# Mutating a nanobody against ribosomal protein eL33

Target, large ribosomal subunit protein eL33: MKGKILSYRRGRRKQNVNQMLIEVENVTSKEDAEKLVGKKLVWETPGGREIKGELIAVHGGKGVLRAKFERNLPGQSITTFVEIEG

Starting nanobody, numbered sequentially: QVQLVESGGGLVQAGGSLRLSCAASGITFDISVMAWYRQDPGKQRALVARISIAGYLRYDDSVKGRFTISRDNAKNTVHLQMNSLKPEDTAVYYCNAYDYDDDRDYWGQGTQVTVSS

A model of the two together, with the target as the first chain:
């Protein structure tokens, strides 16, 4: 399934730019989002390489998730899709 | 202070159309999920249409093909185009926003839609 990268997670003290907010179609509640926590995801760079990550937590009450990647995603990843496996 | 101001309600004959508008202020609109709900007397508010931050749409089955939700992030507005109206669409319609910066739902005061046969 696919998710859309909305933004970096906004931190107050810590700028953790490898955490991203992800929205998934038809995932609109905290309960449904919780079922996706732990799933692996992949972002493909423009050059065709993969950066792997994981959905680590629910964000807020309407189905948005936080993802952590093995390295920082560039700003151009925002508004693009990730592939969610599992 | 958060304000959601609905407009565009009123009386219309069956088969007609209305366009509801909601102007939002005091929220972070581009990180908000926007929706329209309806309330019938004695009942809980029910989702009519929802548009996510990414633009994913959800409609109640009873309005699919007749109603269209849209948002304009530049103007901080959300709209509900209501076509082929039926008497059973009669209700108070509420604009709803879930602002992820606040983790709160906000509600407008509602606008009456009345569809006569």
């Amino acid at each position: 399934m696919k998710g859309k990268i909305l933004s970096y997670r906004r931190g107050r003290r810590k700028q953790n730019v490898n955490q991203m907010l992800i929205e998934v179609e038809n995932v609109t509640s905290k309960e449904d989002a919780e079922k996706l926590v732990g799933k692996k995801l992949v972002w493909e760079t423009p050059g065709g390489r993969e950066i792997k990550g994981e959905l680590i937590a629910v964000h807020g009450g309407k189905g948005v998730l936080r993802a952590k990647f093995e390295r920082n995603l560039p700003g151009q990843s925002i508004t693009t899709f990730v592939e969610i496996e599992g | 202070q958060v304000q959601l101001v609905e407009s565009g309600g009123g009386l219309v004959q069956a088969g007609g159309s209305l366009r509801l508008s909601c102007a939002a202020s005091g929220i972070t609109f581009d990180i908000s999920v926007m929706a329209w709900y309806r309330q019938d007397p004695g009942k809980q508010r029910a989702l009519v249409a929802r548009i996510s931050i990414a633009g994913y749409l959800r409609y109640d089955d009873s309005v699919k093909g007749r109603f269209t939700i849209s948002r304009d992030n530049a103007k901080n507005t959300v709209h509900l185009q209501m076509n082929s109206l039926k008497p059973e669409d009669t209700a108070v319609y509420y604009c709803n926003a879930y602002d992820y910066d606040d983790d709160r739902d906000y509600w407008g005061q509602g606008t009456q839609v009345t569809v006569s046969s």

The nanobody's CDR2 loop lies against target strand residues K4, L6 and E23 and reaches T28. Its CDR3 meets target loop H59–K62, along with V64 and R10. All structures and effects here are computed, with nothing measured in a lab.

Every mutation is in the nanobody, and each mutant is compared with the working design, the best so far.

## I53M, Y100F, D101N

What happens when CDR2 takes I53M and CDR3 takes Y100F and D101N?

The mutant is computed to be strongly unfavorable. Originally, I53 rests on target L6, Y100 covers target H59, G60, K62 and V64, and D101 pairs with target R10. Asparagine cannot keep that salt bridge, but without a reliable modelled pose the cause is uncertain.

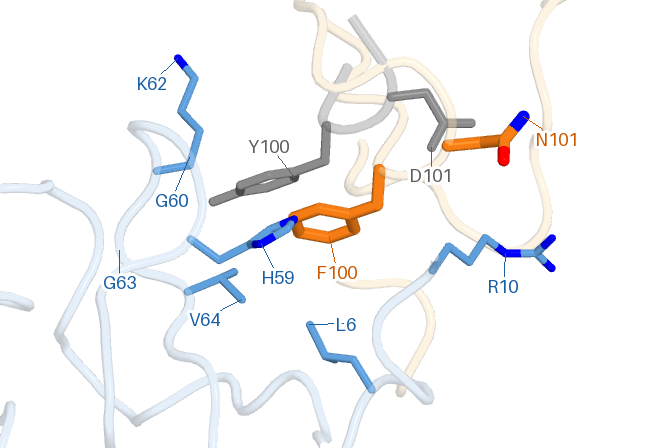
Y100F and D101N near target R10, H59 and K62, with old side chains gray, new ones orange and target residues blue. The close-ups each come from a single predicted structure, whose polar contacts are dashed; only those that persist from model to model count as bonds in the text.

## I31L, R50K, D103E

How do three conservative swaps, I31L, R50K and D103E, fare?

They are predicted to be very harmful. I31 and D103 only graze the target, whereas R50 lies on target T28 and hydrogen-bonds to the target's K62 backbone. Shorter lysine may not span both, though the mutant's contacts are unresolved.

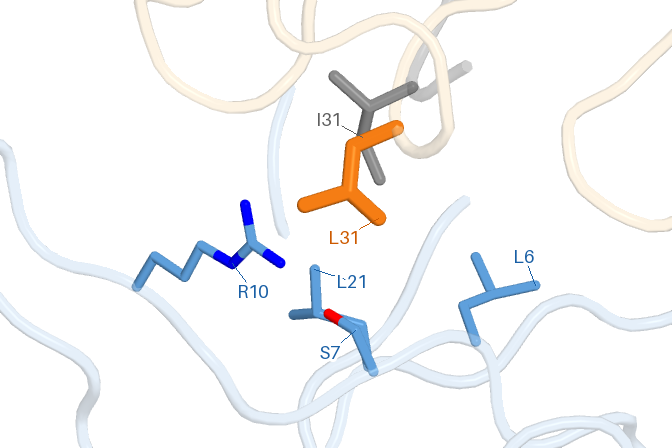
I31L beside target L6, S7, R10 and L21.

## S52M, I53M, D105P

What follows from two CDR2 methionines plus D105P in CDR3?

The computed effect is unfavorable, with no dependable pose. Methionine lacks the hydroxyl that S52 offers target E23, and proline cannot replace the salt bridge from D105 to target K62. Either loss could matter, as could I53M.

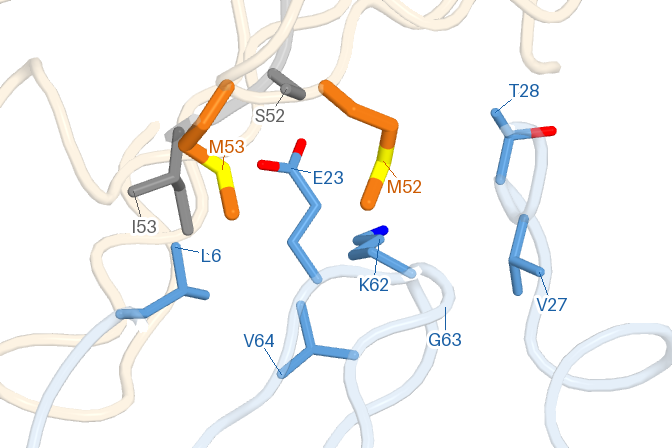
I53M and S52M near target L6 and E23.

## R50I, S52P, I53R

How does CDR2 respond to R50I, S52P and I53R?

The prediction is severely harmful. The side chains that hydrogen-bond to target K62 and E23 disappear, and a charge replaces the hydrophobic partner of target L6. These are plausible costs, but no clear pose confirms them.

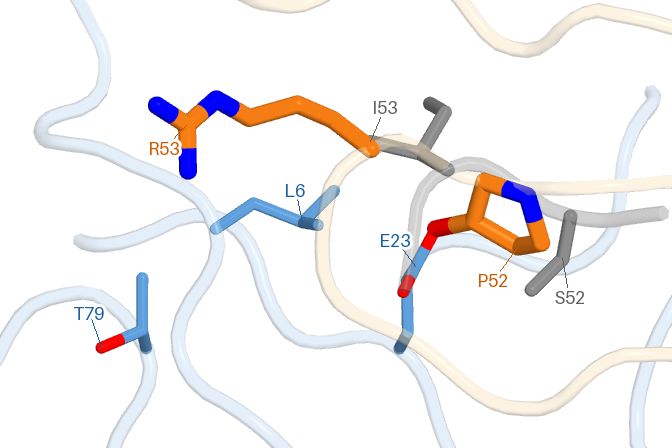
I53R and S52P with target L6, E23 and T79.

## D30S, S52G, Y56F

What do D30S in CDR1 and S52G and Y56F in CDR2 do?

This set is computed to be favorable and becomes the working design. Y56 lies on target E23, V24 and E25, and F56 extends that contact to target G3, K4 and F81. Without its hydroxyl, the ring may settle more fully against the strands.

G52 gives up serine's hydrogen bond and just brushes target E23, while position 30 makes no lasting contact either way. The gain belongs to the set as a whole.

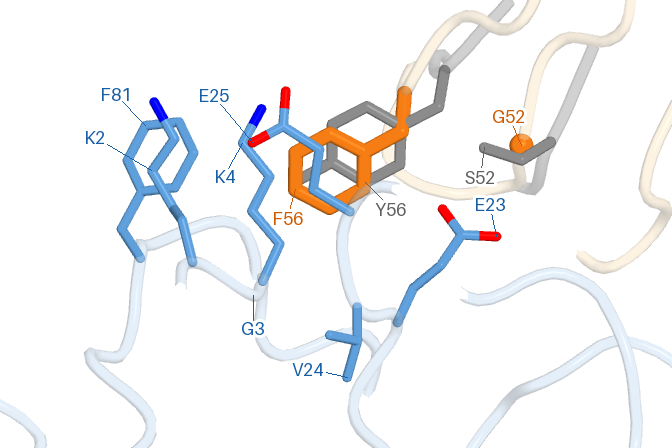
Y56F and S52G among target G3, K4, E23, V24, E25 and F81.

## V33A, G52A, Y98Q

What comes of combining V33A, G52A and Y98Q?

A large harmful effect is predicted, and the pose becomes uncertain. V33 and G52 touch the target only lightly, but Y98 leans on target K62 and hydrogen-bonds to the target's G61 backbone. Glutamine may be a poor substitute for that ring.

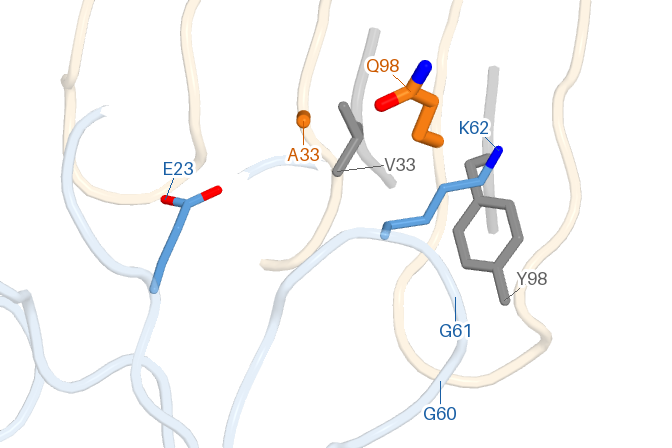
Y98Q and V33A near target E23, G61 and K62.

## I53F, F56H, Y100D

How does the interface take I53F, F56H and Y100D?

The result is computed to be highly unfavorable. Phenylalanine adds bulk beside target L6, histidine makes the ring over the strands more polar, and aspartate brings charge toward target V64. No settled pose shows which matters most.

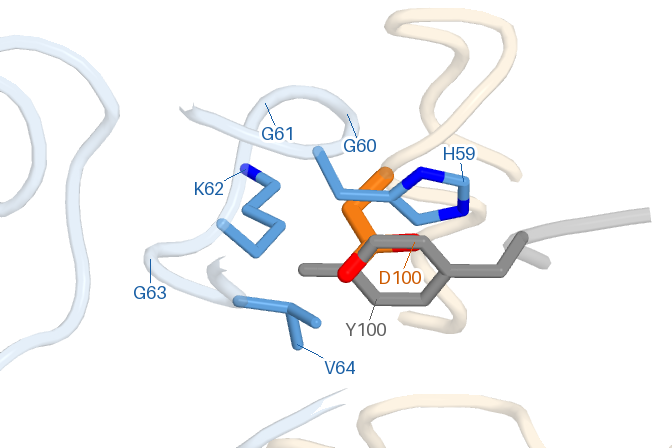
Y100D, overlaid on the earlier pose, near target H59, K62 and V64.

## A54Y, D101A, D103K

What if A54Y in CDR2 accompanies D101A and D103K in CDR3?

The trio is predicted to be very harmful. A54 nestles against target K4 and E23, hydrogen-bonding to both through its backbone, so tyrosine may not fit. D101 now lacks a steady partner and D103 skims target G60, but their replacements make the loop more positive near a basic surface. Neither explanation has a reliable pose behind it.

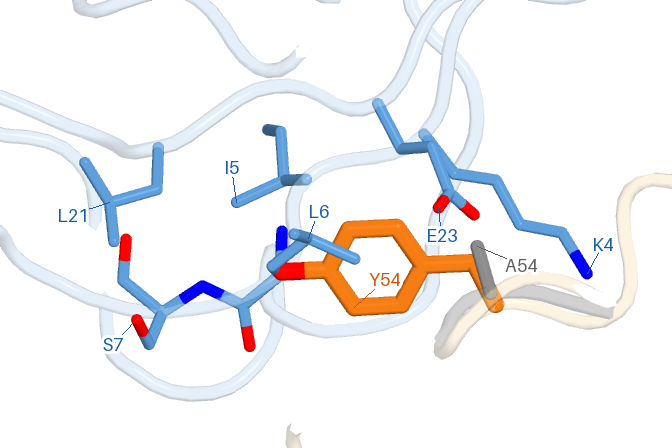
A54Y, overlaid on the earlier pose, near target K4, L6 and E23.

## A54Q, F56Y, D101Y

Where do A54Q, F56Y and D101Y leave the design?

Their computed effect is sharply unfavorable. Glutamine again enlarges position 54 beside target K4 and E23, which suggests crowding. However, the other mutations add bulk too, and the new contacts cannot be established.

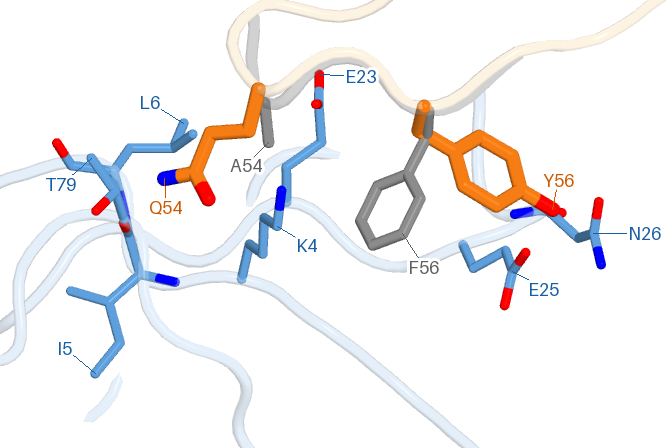
F56Y and A54Q, overlaid on the earlier pose, near target K4, E23 and E25.

## R50T, I53L, Y98R

What is the effect of R50T, I53L and Y98R?

The mutant is predicted to be markedly harmful and has no trustworthy pose. Threonine probably falls short of target T28, leucine reshapes the contact with target L6, and arginine puts positive charge beside target K62, where repulsion is plausible.

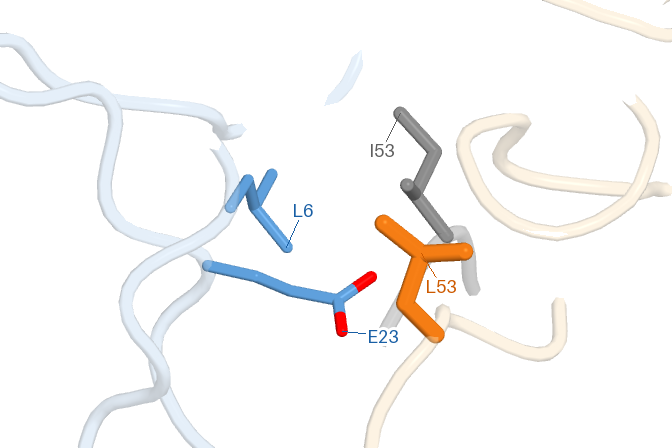
I53L beside target L6 and E23.

## Y98H, D103A, D105V

What happens when CDR3 alone changes, through Y98H, D103A and D105V?

This is computed to be strongly unfavorable. Histidine may not reach target G61 as tyrosine does, and two negative charges vanish, including the partner of target K62. With the pose unresolved, both remain inferences.

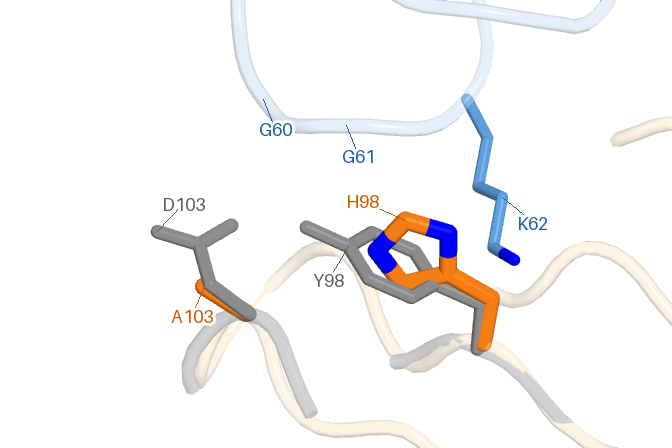
Y98H and D103A, overlaid on the earlier pose, near target G60, G61 and K62.

## F56L, Y98R, D101N

How do F56L, Y98R and D101N play out?

Their predicted effect is very harmful. Leucine lacks the flat face that F56 spreads over the target strands, and arginine again replaces the ring beside target K62. No firm pose separates these possible costs.

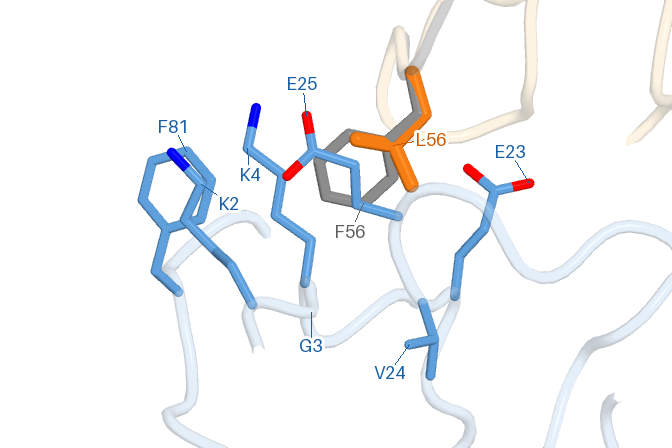
F56L, overlaid on the earlier pose, near target K4, E23 and F81.

## I53V, Y98K, Y100R

What results from trimming I53 to valine alongside Y98K and Y100R?

The outcome is computed to be deeply unfavorable. Valine offers target L6 less surface, and two positive side chains replace the rings flanking target K62. Repulsion is a reasonable guess, although the mutant cannot be placed reliably.

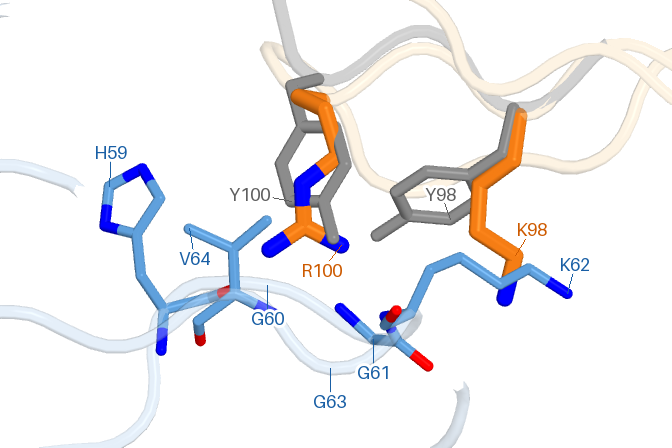
Y100R and Y98K, overlaid on the earlier pose, along target H59–V64.

## F56Y, R58K, Y100A

What do F56Y and R58K in CDR2 do together with Y100A?

They are predicted to be severely harmful, leaving no clear pose. Position 56 regains its hydroxyl, lysine may miss the hydrogen bond from R58 to target T28, and alanine probably leaves target H59 and V64 uncovered.

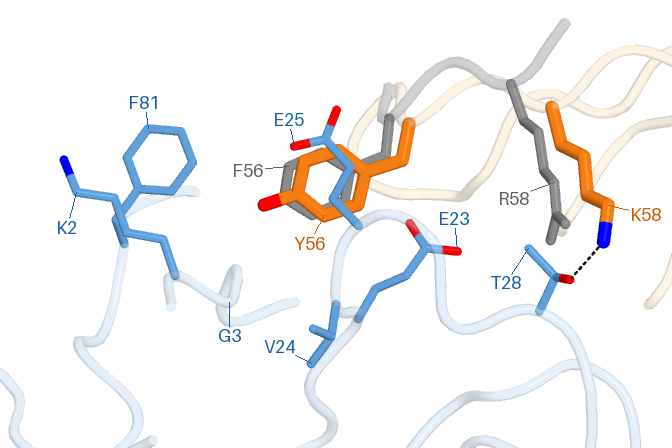
F56Y and R58K near target E23, E25, T28 and F81.

## I31M, V33A, Y100L

How do I31M and V33A in CDR1 combine with Y100L?

The combination is predicted to be helpful and is carried forward as the working design. L100 keeps tyrosine's contact with target H59 and V64 but lets go of target G60 and K62. Nanobody D103 now rests on target G60 and hydrogen-bonds to the target's G61 backbone, perhaps using room that the smaller leucine leaves.

M31 lightly reaches target L6, S7 and R10, where I31 has no steady contact. A33 loses valine's faint contacts, and nanobody R50 loses its bond to target K62. No mutation can be credited alone, but V33A evidently is not always harmful.

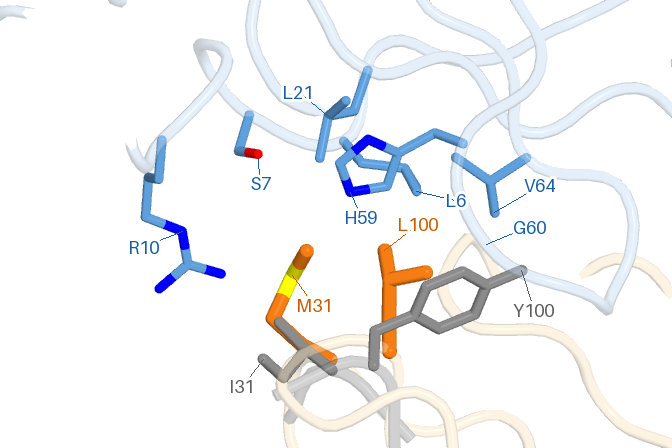
Y100L and I31M near target L6, S7, R10, H59 and V64.

## G52S, F56Y, R58K

What happens when G52S and F56Y restore two starting residues alongside R58K?

The mutant is computed to be about neutral, so the working design stays. S52 regains its hydrogen bond to target E23 and nanobody M31 settles on target L6. In exchange, Y56 loses target G3, K4 and F81, both K58 and R50 disengage from target T28, and the I53 backbone releases target E23.

F56Y and R58K are tolerated here, which casts suspicion on Y100A in the earlier mutant that shares them, though the backgrounds differ.

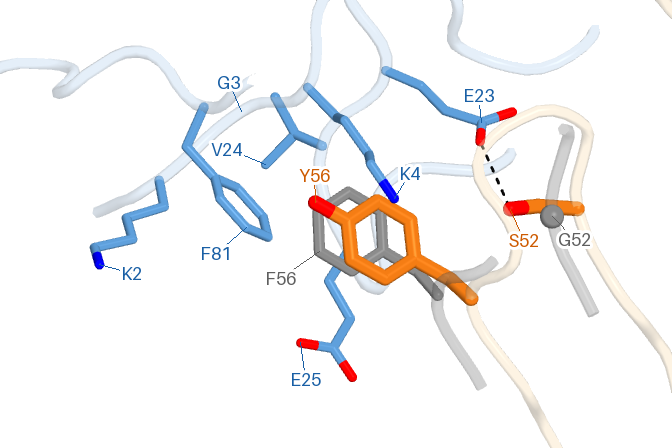
F56Y and G52S near target K4, E23, E25 and F81.

## What this target wants from a binder

The best design carries D30S, I31M, V33A, S52G, Y56F and Y100L. It is computed to be far more favorable than the start, with moderate confidence in its interface.

Final sequence: QVQLVESGGGLVQAGGSLRLSCAASGITFSMSAMAWYRQDPGKQRALVARIGIAGFLRYDDSVKGRFTISRDNAKNTVHLQMNSLKPEDTAVYYCNAYDLDDDRDYWGQGTQVTVSS

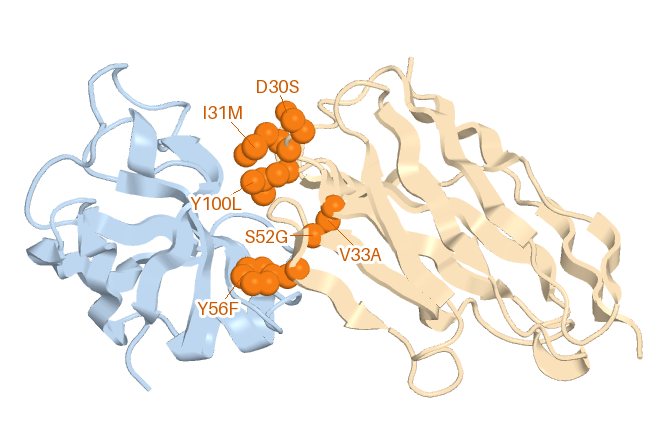
The final complex, with the target pale blue, the nanobody pale orange and changed side chains as orange spheres.

In CDR2, the predictions favor isoleucine at 53 against target L6, a small residue at 54 whose backbone bonds to target K4 and E23, and an aromatic ring at 56 across the strands. Phenylalanine with G52 covers more surface, though tyrosine with S52 is tolerated. R50 and R58 contact target T28, with R58 apparently more replaceable.

In CDR3, they favor tyrosine at 98 beside target G61 and K62, and leucine at 100 on target H59 and V64. Aspartates suit this basic, backbone-rich surface: in the final design D101 pairs with target R10, D103 bonds to target G61, and D105 pairs with target K62.

The predictions argue against bulk at 54, replacing R50, I53 or Y98, charged or tiny residues at 100, and stripping CDR3 of its acids. Because every mutant combines several mutations, these preferences remain inferences.